User: A phenylalanine sits just before the glycine-rich tail of ThiS, a sulfur carrier protein from Gemmatimonadota. How does this nanobody meet it?

Target: MSGDKAQDPGTGVEERGDGTGDGDGNEVLLRVNGQDRRIPAGTTVAGLLASLELVPGMVVVERNREIVDRSRYVEVELEPGDVLELVHFVGGG

Starting nanobody: EVQLVESGGGLVQAGESLRLSCAASGSILGASLLGWYRQPPGKQREGVAAILRNGDIIYAESVKGRFAISKANAKNTVYLQMNSLRPEDTAVYYCKVFIRGESYWGQGTQVTVSS

Modelled complex:
């Protein structure tokens, strides 16, 4: 167990094929924990977490190297090219 | 690839202190999270303390005021000072570094607090 790569939010999401994002019904392309992910345009940080079956209180979200305050998860809309790091931390509440 | 080695665990009496160290084999500069987690007997692993990229520190409510996390970037080391230890702090303590989308965990160090 020691030294193993542990499960973090977002690692269970498989990357779809890239290069078709322009034509996929107004999707935006993100980089989430090092993997490409397409999600509908207009999706918020809270919406992304829900799509990954993550509870907002269980993760710390860093968007483009800036921590997103948990109270803003429902209002921050994800933009094309956003780089997200979702880091599991359960005891923070 | 970052290898992490925890040290400083042991058996102590309630009210005593321990200092855990986590030595990383590579640079921890720019990590999104540097943290300590613990797994009490028969329970799920839980977060204890973390330093975020912006320098913010978060603590589990149960350890606030008793534990202090710190780091020494030049030594690639993360520390956990644990004061006023209680039997419920008994757990295997794990260091975590989250950097560039990857989690790295240490092997864990046992902390046992007897009354």
């Amino acid at each position: 167990m020691s030294g193993d790569k542990a499960q973090d939010p977002g690692t269970g999401v498989e990357e779809r094929g890239d290069g078709t994002g322009d034509g996929d019904g107004n999707e935006v392309l993100l980089r989430v924990n090092g993997q490409d992910r397409r999600i509908p345009a207009g999706t918020t940080v809270a919406g992304l977490l829900a799509s990954l079956e993550l509870v907002p209180g269980m993760v710390v979200v860093e968007r483009n190297r800036e921590i997103v305050d948990r109270s803003r998860y429902v209002e921050v809309e994800l933009e094309p090219g956003d780089v997200l790091e979702l880091v599991h931390f359960v005891g923070g509440g | 690839e970052v290898q992490l080695v925890e040290s400083g665990g042991g058996l102590v009496q309630a009210g005593e202190s321990l200092r855990l160290s986590c030595a990383a084999s590579g640079s921890i500069l720019g990590a999104s999270l540097l943290g300590w987690y613990r797994q009490p007997p028969g329970k799920q692993r839980e977060g204890v303390a973390a330093i975020l990229r912006n320098g913010d520190i978060i603590y589990a409510e149960s350890v606030k005021g008793r534990f202090a996390i710190s780091k020494a970037n030049a030594k690639n080391t993360v520390y956990l000072q644990m004061n006023s230890l209680r039997p419920e702090d008994t757990a295997v303590y794990y260091c975590k570094v989250f950097i560039r989308g990857e989690s790295y965990w240490g092997q864990g160090t046992q902390v046992t607090v007897s009354s």

Expert: Numbering each chain sequentially, that is target Phe89, surrounded by binder Tyr37, Ala50 and Ile58. Nearby, binder Leu33 and Phe98 cover target Val87, while binder Ser32 and Arg53 engage target Glu62. All structures and outcomes here come from computation, not experiment.

User: What does Arg53Gln+Glu102Arg do to the binder?

Expert: It is predicted to impair binding, and no reliable pose emerges. Arg53, in CDR2, forms a salt bridge with target Glu62, though close to the like-charged target Arg65. Neutral glutamine cannot keep that bridge, a plausible cost, but the charge reversal at 102, which has no steady contact, may also contribute.

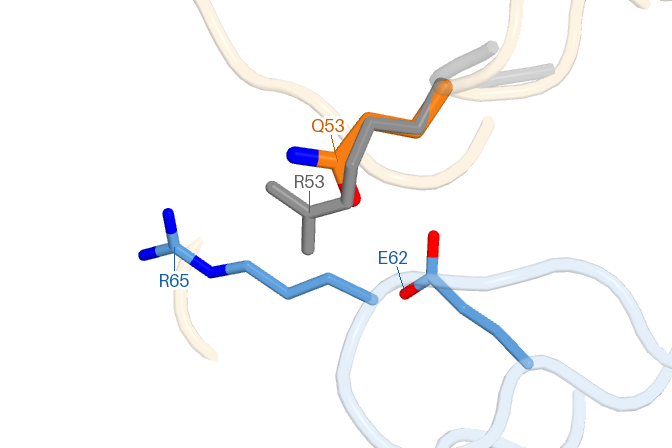
Arg53Gln overlaid on the earlier pose by target Glu62 and Arg65, with the old side chain gray, the new one orange and target residues blue. Each close-up shows one of several predicted models, with close polar atoms joined by dashes; the text goes by what most predictions agree on, which may be fewer bonds.

User: And Leu33Phe+Phe98Leu?

Expert: Predicted binding is about unchanged, so the starting design remains the running best. Leu33 in CDR1 and Phe98 in CDR3 both touch target Val87. Swapping them keeps both hydrophobic, which may explain the tolerance, although the variant's pose is uncertain.

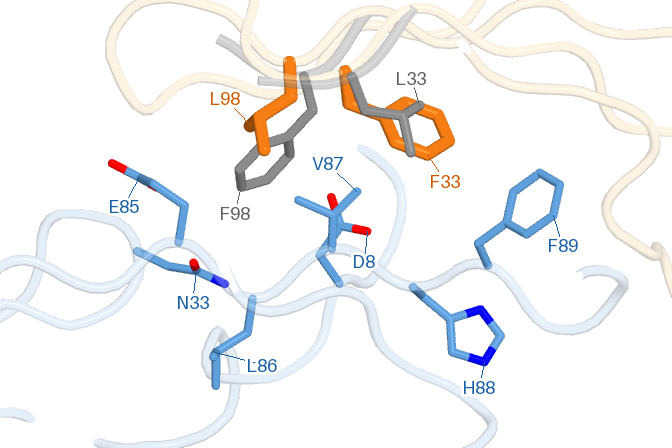
Leu33Phe and Phe98Leu overlaid on the earlier pose near target Glu85, Val87 and Phe89.

User: What about Asn54Ile+Ile58Phe+Gly101Lys+Ser103Val?

Expert: This is a poorer predicted binder. Beforehand, Asn54 touches target Ile67, Ile58 meets target Phe89, and Gly101's backbone hydrogen-bonds to target Glu85; Ser103 has no steady partner. Larger side chains might crowd these contacts, but no dependable pose shows which mutation matters.

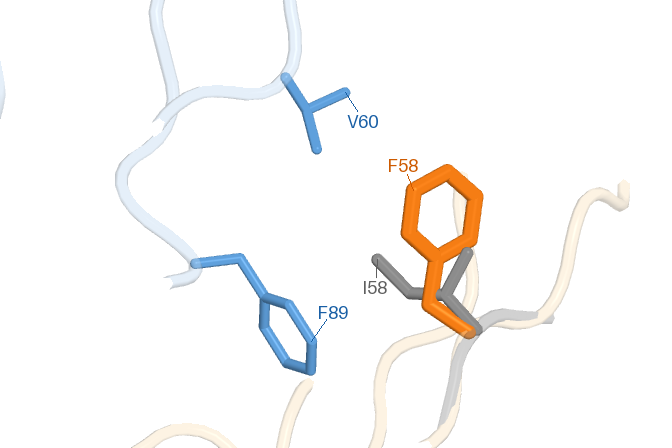
Ile58Phe overlaid on the earlier pose beside target Val60 and Phe89.

User: Ile58Asp alone?

Expert: It is computed to be unfavorable, with no trustworthy pose. Aspartate puts a charge where this CDR2 isoleucine lies against target Phe89, probably a poor match for a nonpolar ring.

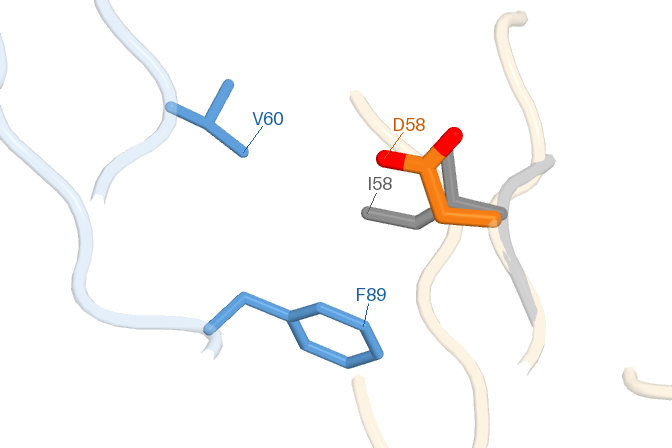
Ile58Asp overlaid on the earlier pose near target Val60 and Phe89.

User: And Ile58Val?

Expert: Binding is predicted to suffer, again without a settled pose. Valine is hydrophobic but one carbon shorter, suggesting that reach toward target Phe89 matters too.

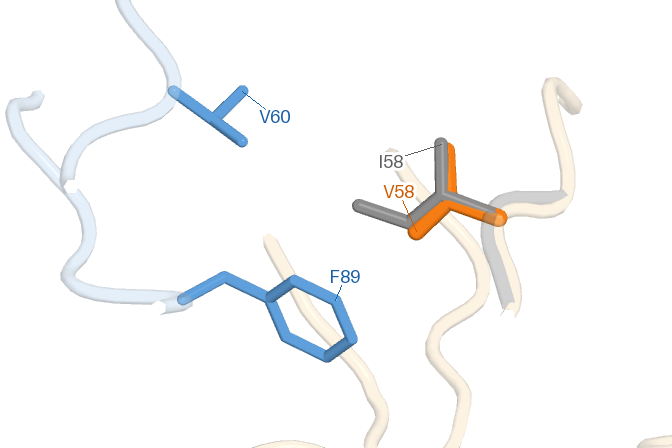
Ile58Val overlaid on the earlier pose near target Val60 and Phe89.

User: How does Glu102Gln+Ser103Gly fare?

Expert: It is a better predicted binder and becomes the running best. Neither CDR3 position holds a steady contact before or after. The pose shifts, giving binder Gly47 a backbone-to-backbone hydrogen bond with target Val90, while binder Asn54 leaves target Ile67. Removing a negative charge might suit this acidic target, or glycine might relax the loop.

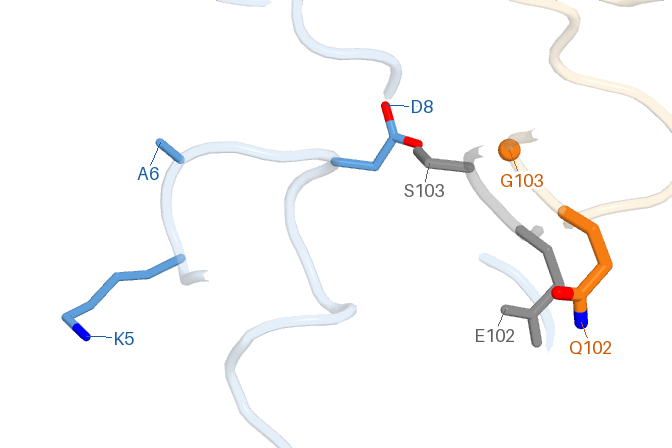
Glu102Gln and Ser103Gly with target Lys5, Ala6 and Asp8.

User: From there, Ser32Gln+Leu33Phe+Arg53Asn+Phe98Ala?

Expert: The set is computed to be strongly unfavorable, and the pose is unresolved. It alters both Ser32's hydrogen bond and Arg53's salt bridge to target Glu62, along with both residues covering target Val87. Losing the positive charge and Phe98's bulk could each hurt.

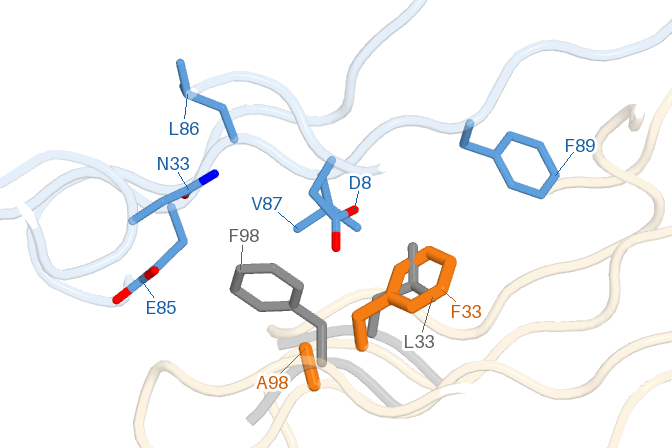
Phe98Ala and Leu33Phe overlaid on the earlier pose near target Glu85, Val87 and Phe89.

User: What about Leu29Ala+Gly30Ser+Arg100Lys+Gly103Asp?

Expert: These are predicted to improve binding, and all four carry forward. None of the old residues has a steady contact, and of the new ones only Lys100 grazes target Glu85. Elsewhere, binder Glu46 meets target Gly92, binder Lys96 hydrogen-bonds to the backbone of target His88, and binder Gly101's backbone bond to target Glu85 is regained. The benefit looks indirect and cannot be assigned to one mutation.

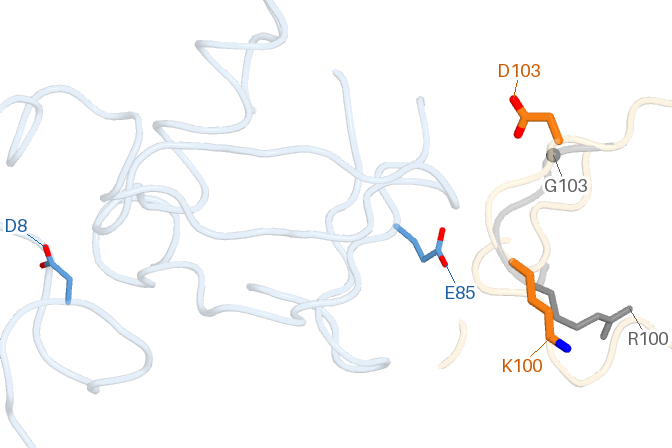
Gly103Asp and Arg100Lys with target Asp8 and Glu85.

User: And Arg53Glu+Lys96Thr?

Expert: The result is a far poorer predicted binder that cannot be placed reliably. Glutamate would turn the salt bridge with target Glu62 into repulsion, and threonine is probably too short to keep Lys96's bond to the target His88 backbone. Either could be responsible.

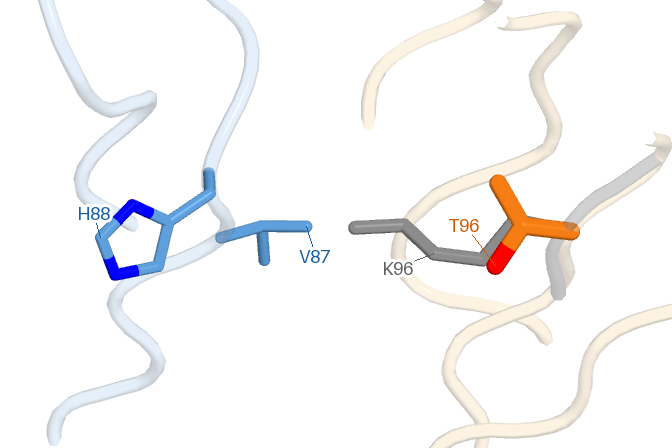
Lys96Thr overlaid on the earlier pose beside target Val87 and His88.

User: What does Ser32Thr do?

Expert: It is computed to be favorable and joins the running best. Threonine keeps serine's hydrogen bond to target Glu62 and adds packing against it, presumably through the extra methyl group. Binder Leu33 now also reaches target Phe89, while binder Glu46, Arg53 and Phe98 lose touch with target Gly92, Arg65 and Glu85, respectively.

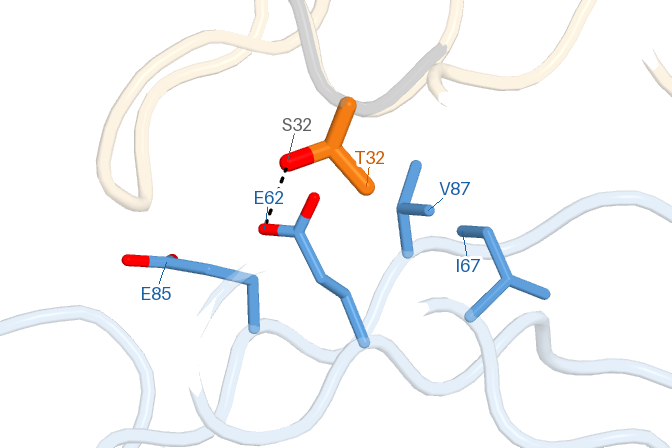
Ser32Thr, with the old binder overlaid on the new pose, near target Glu62, Ile67 and Val87.

User: How about Leu33Lys+Arg53Glu+Phe98Leu+Gly101Glu?

Expert: Together they are predicted to impair binding severely, leaving no credible pose. Lysine brings charge to Leu33's place against target Val87 and Phe89, and Leu98 offers Val87 less surface. The new glutamates replace partners of target Glu62 and Glu85, so repulsion may add to the damage.

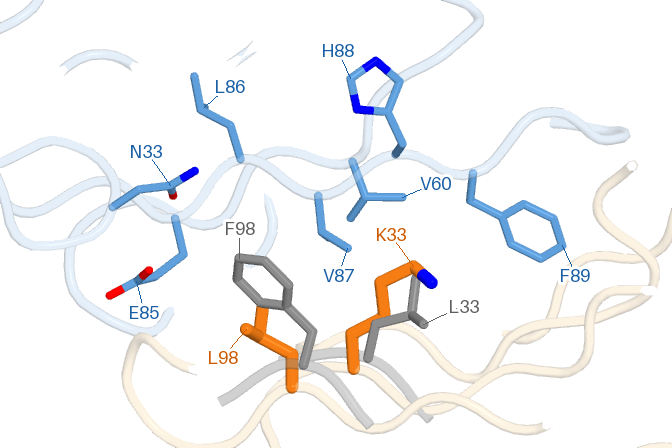
Leu33Lys and Phe98Leu overlaid on the earlier pose near target Glu85, Val87 and Phe89.

User: And Leu33Glu by itself?

Expert: This is a much poorer predicted binder, and its pose is uncertain. Here one mutation accounts for the loss. Leucine lies against target Val87 and Phe89, where burying a carboxylate would probably be costly.

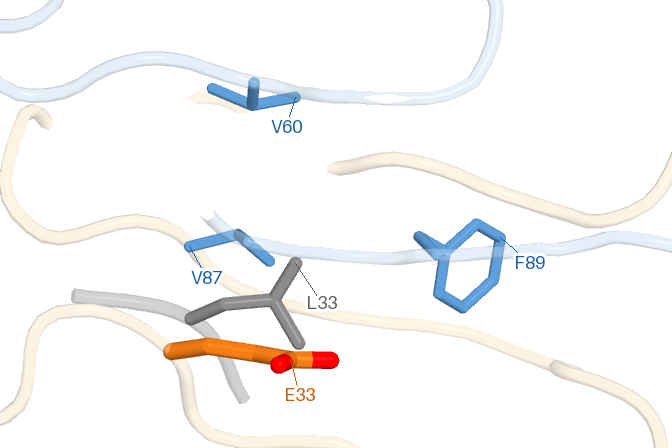
Leu33Glu with target Val60, Val87 and Phe89.

User: What about Ala50Val?

Expert: The mutation is computed to be unfavorable. Valine touches target Phe89 as alanine does, but binder Leu33 loses its contact with that ring. Extra bulk at this CDR2 position seems to disturb the neighboring fit.

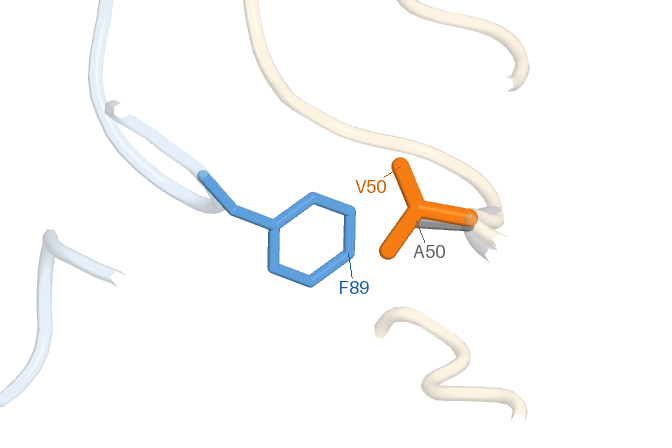
Ala50Val beside target Phe89.

User: And Tyr59Gly?

Expert: Binding is predicted to improve, making this the running best. Tyr59, in CDR2, shares a backbone-to-backbone hydrogen bond with target Gly92, whereas glycine only brushes target Phe89. Binder Glu46 regains target Gly92, and binder Phe98 regains target Glu85. Added flexibility may help the binder settle, though the contacts at 59 do not explain the gain.

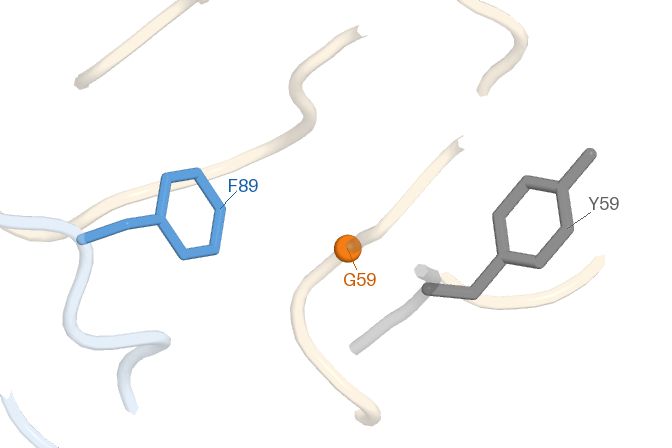
Tyr59Gly beside target Phe89.

User: What does Ile58Val do in this background?

Expert: It again gives a poorer predicted binder. Valine still touches target Phe89, but binder Glu46, Gly47 and Ala60 lose their contacts with target Gly92, Val90 and Gly91, respectively. Isoleucine's extra carbon may help seat the target's tail against the framework.

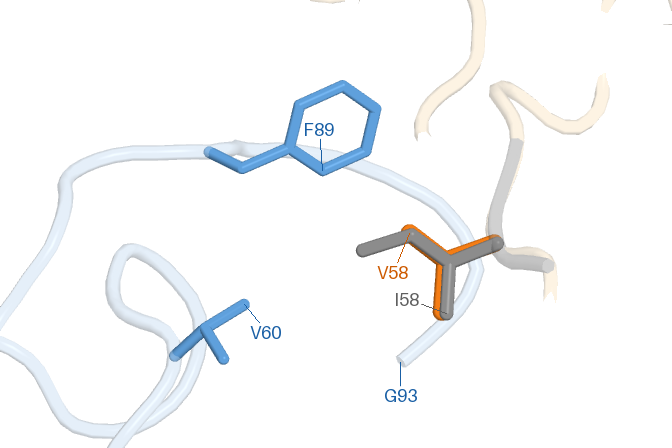
Ile58Val with target Val60, Phe89 and Gly93.

User: And Thr32Ile+Leu33Tyr+Ala50Val+Gly59Leu?

Expert: The combination is computed to be highly unfavorable, and the pose shifts. Ile32 loses the hydrogen bond to target Glu62 and only skims target Asn33 and Glu85. Tyr33 keeps target Val87 and bonds to the target His88 backbone, but leaves target Phe89. Val50 touches both Val87 and Phe89, and Leu59 still just brushes the ring.

Binder Tyr37 also loses Phe89, and binder Leu52 trades target Val60 and Ile67 for Glu62. Binder Asn54 gains hydrogen bonds to target Glu62 and Arg65, which apparently cannot offset the disrupted hydrophobic fit.

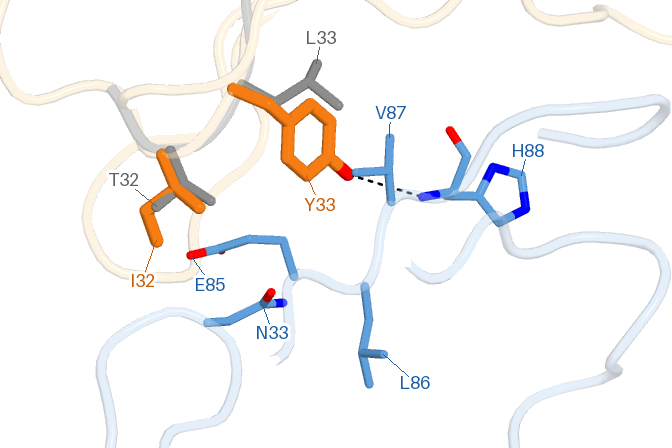
Leu33Tyr and Thr32Ile, with the old binder overlaid on the new pose, near target Asn33, Glu85, Val87 and His88.

User: What about Thr32Ser+Ala50Val+Leu52Pro+Phe98Met?

Expert: They are predicted to impair binding greatly, with no clear pose. Thr32Ser undoes a favorable mutation beside target Glu62, and Ala50Val is unfavorable alone. Proline may also distort CDR2 where Leu52 meets target Val60 and Ile67, while methionine removes Phe98's ring from target Glu85 and Val87. Their shares cannot be separated.

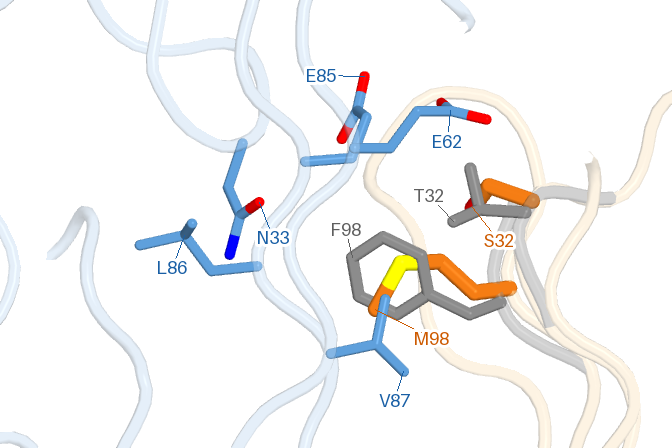
Phe98Met and Thr32Ser overlaid on the earlier pose near target Glu62, Glu85 and Val87.

User: Which design is best overall?

Expert: The one carrying Leu29Ala+Gly30Ser+Ser32Thr+Tyr59Gly+Arg100Lys+Glu102Gln+Ser103Asp. It is a far better predicted binder than the start, with moderate confidence in the modelled interface.

Final nanobody: EVQLVESGGGLVQAGESLRLSCAASGSIASATLLGWYRQPPGKQREGVAAILRNGDIIGAESVKGRFAISKANAKNTVYLQMNSLRPEDTAVYYCKVFIKGQDYWGQGTQVTVSS

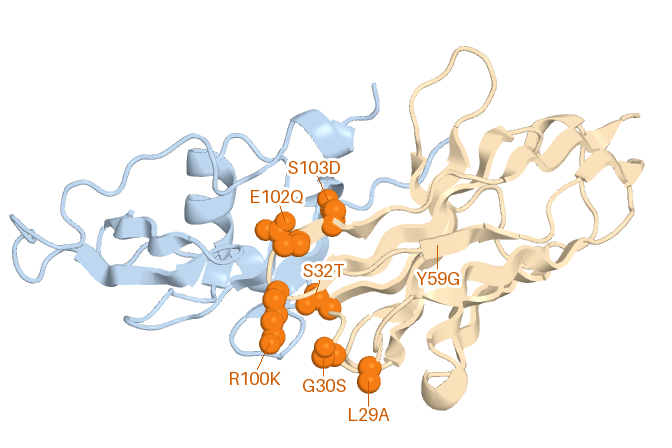
The whole final complex, with the target pale blue, the binder pale orange and side chains that differ from the start as orange spheres.

User: What does this target want from a binder?

Expert: The predictions favor a closely fitted hydrophobic surface over target Phe89 and Val87, made by binder Leu33, Tyr37, Ile58, Phe98 and a small Ala50, with binder Leu52 covering target Val60 and Ile67. At target Glu62, they favor threonine at binder position 32 and probably a positive Arg53, although arginine is never replaced alone.

The favored design also bonds binder Tyr37 and Lys96 to the target His88 backbone and Gly101 to target Glu85. Its framework Glu46, Gly47 and Ala60 hold the target's tail, with glycine preferred over tyrosine at binder position 59.

The predictions argue against acidic side chains at binder positions 33 and 58, shortening Ile58, enlarging Ala50 and altering several central contacts at once. Loop positions with little direct contact offer more room for change.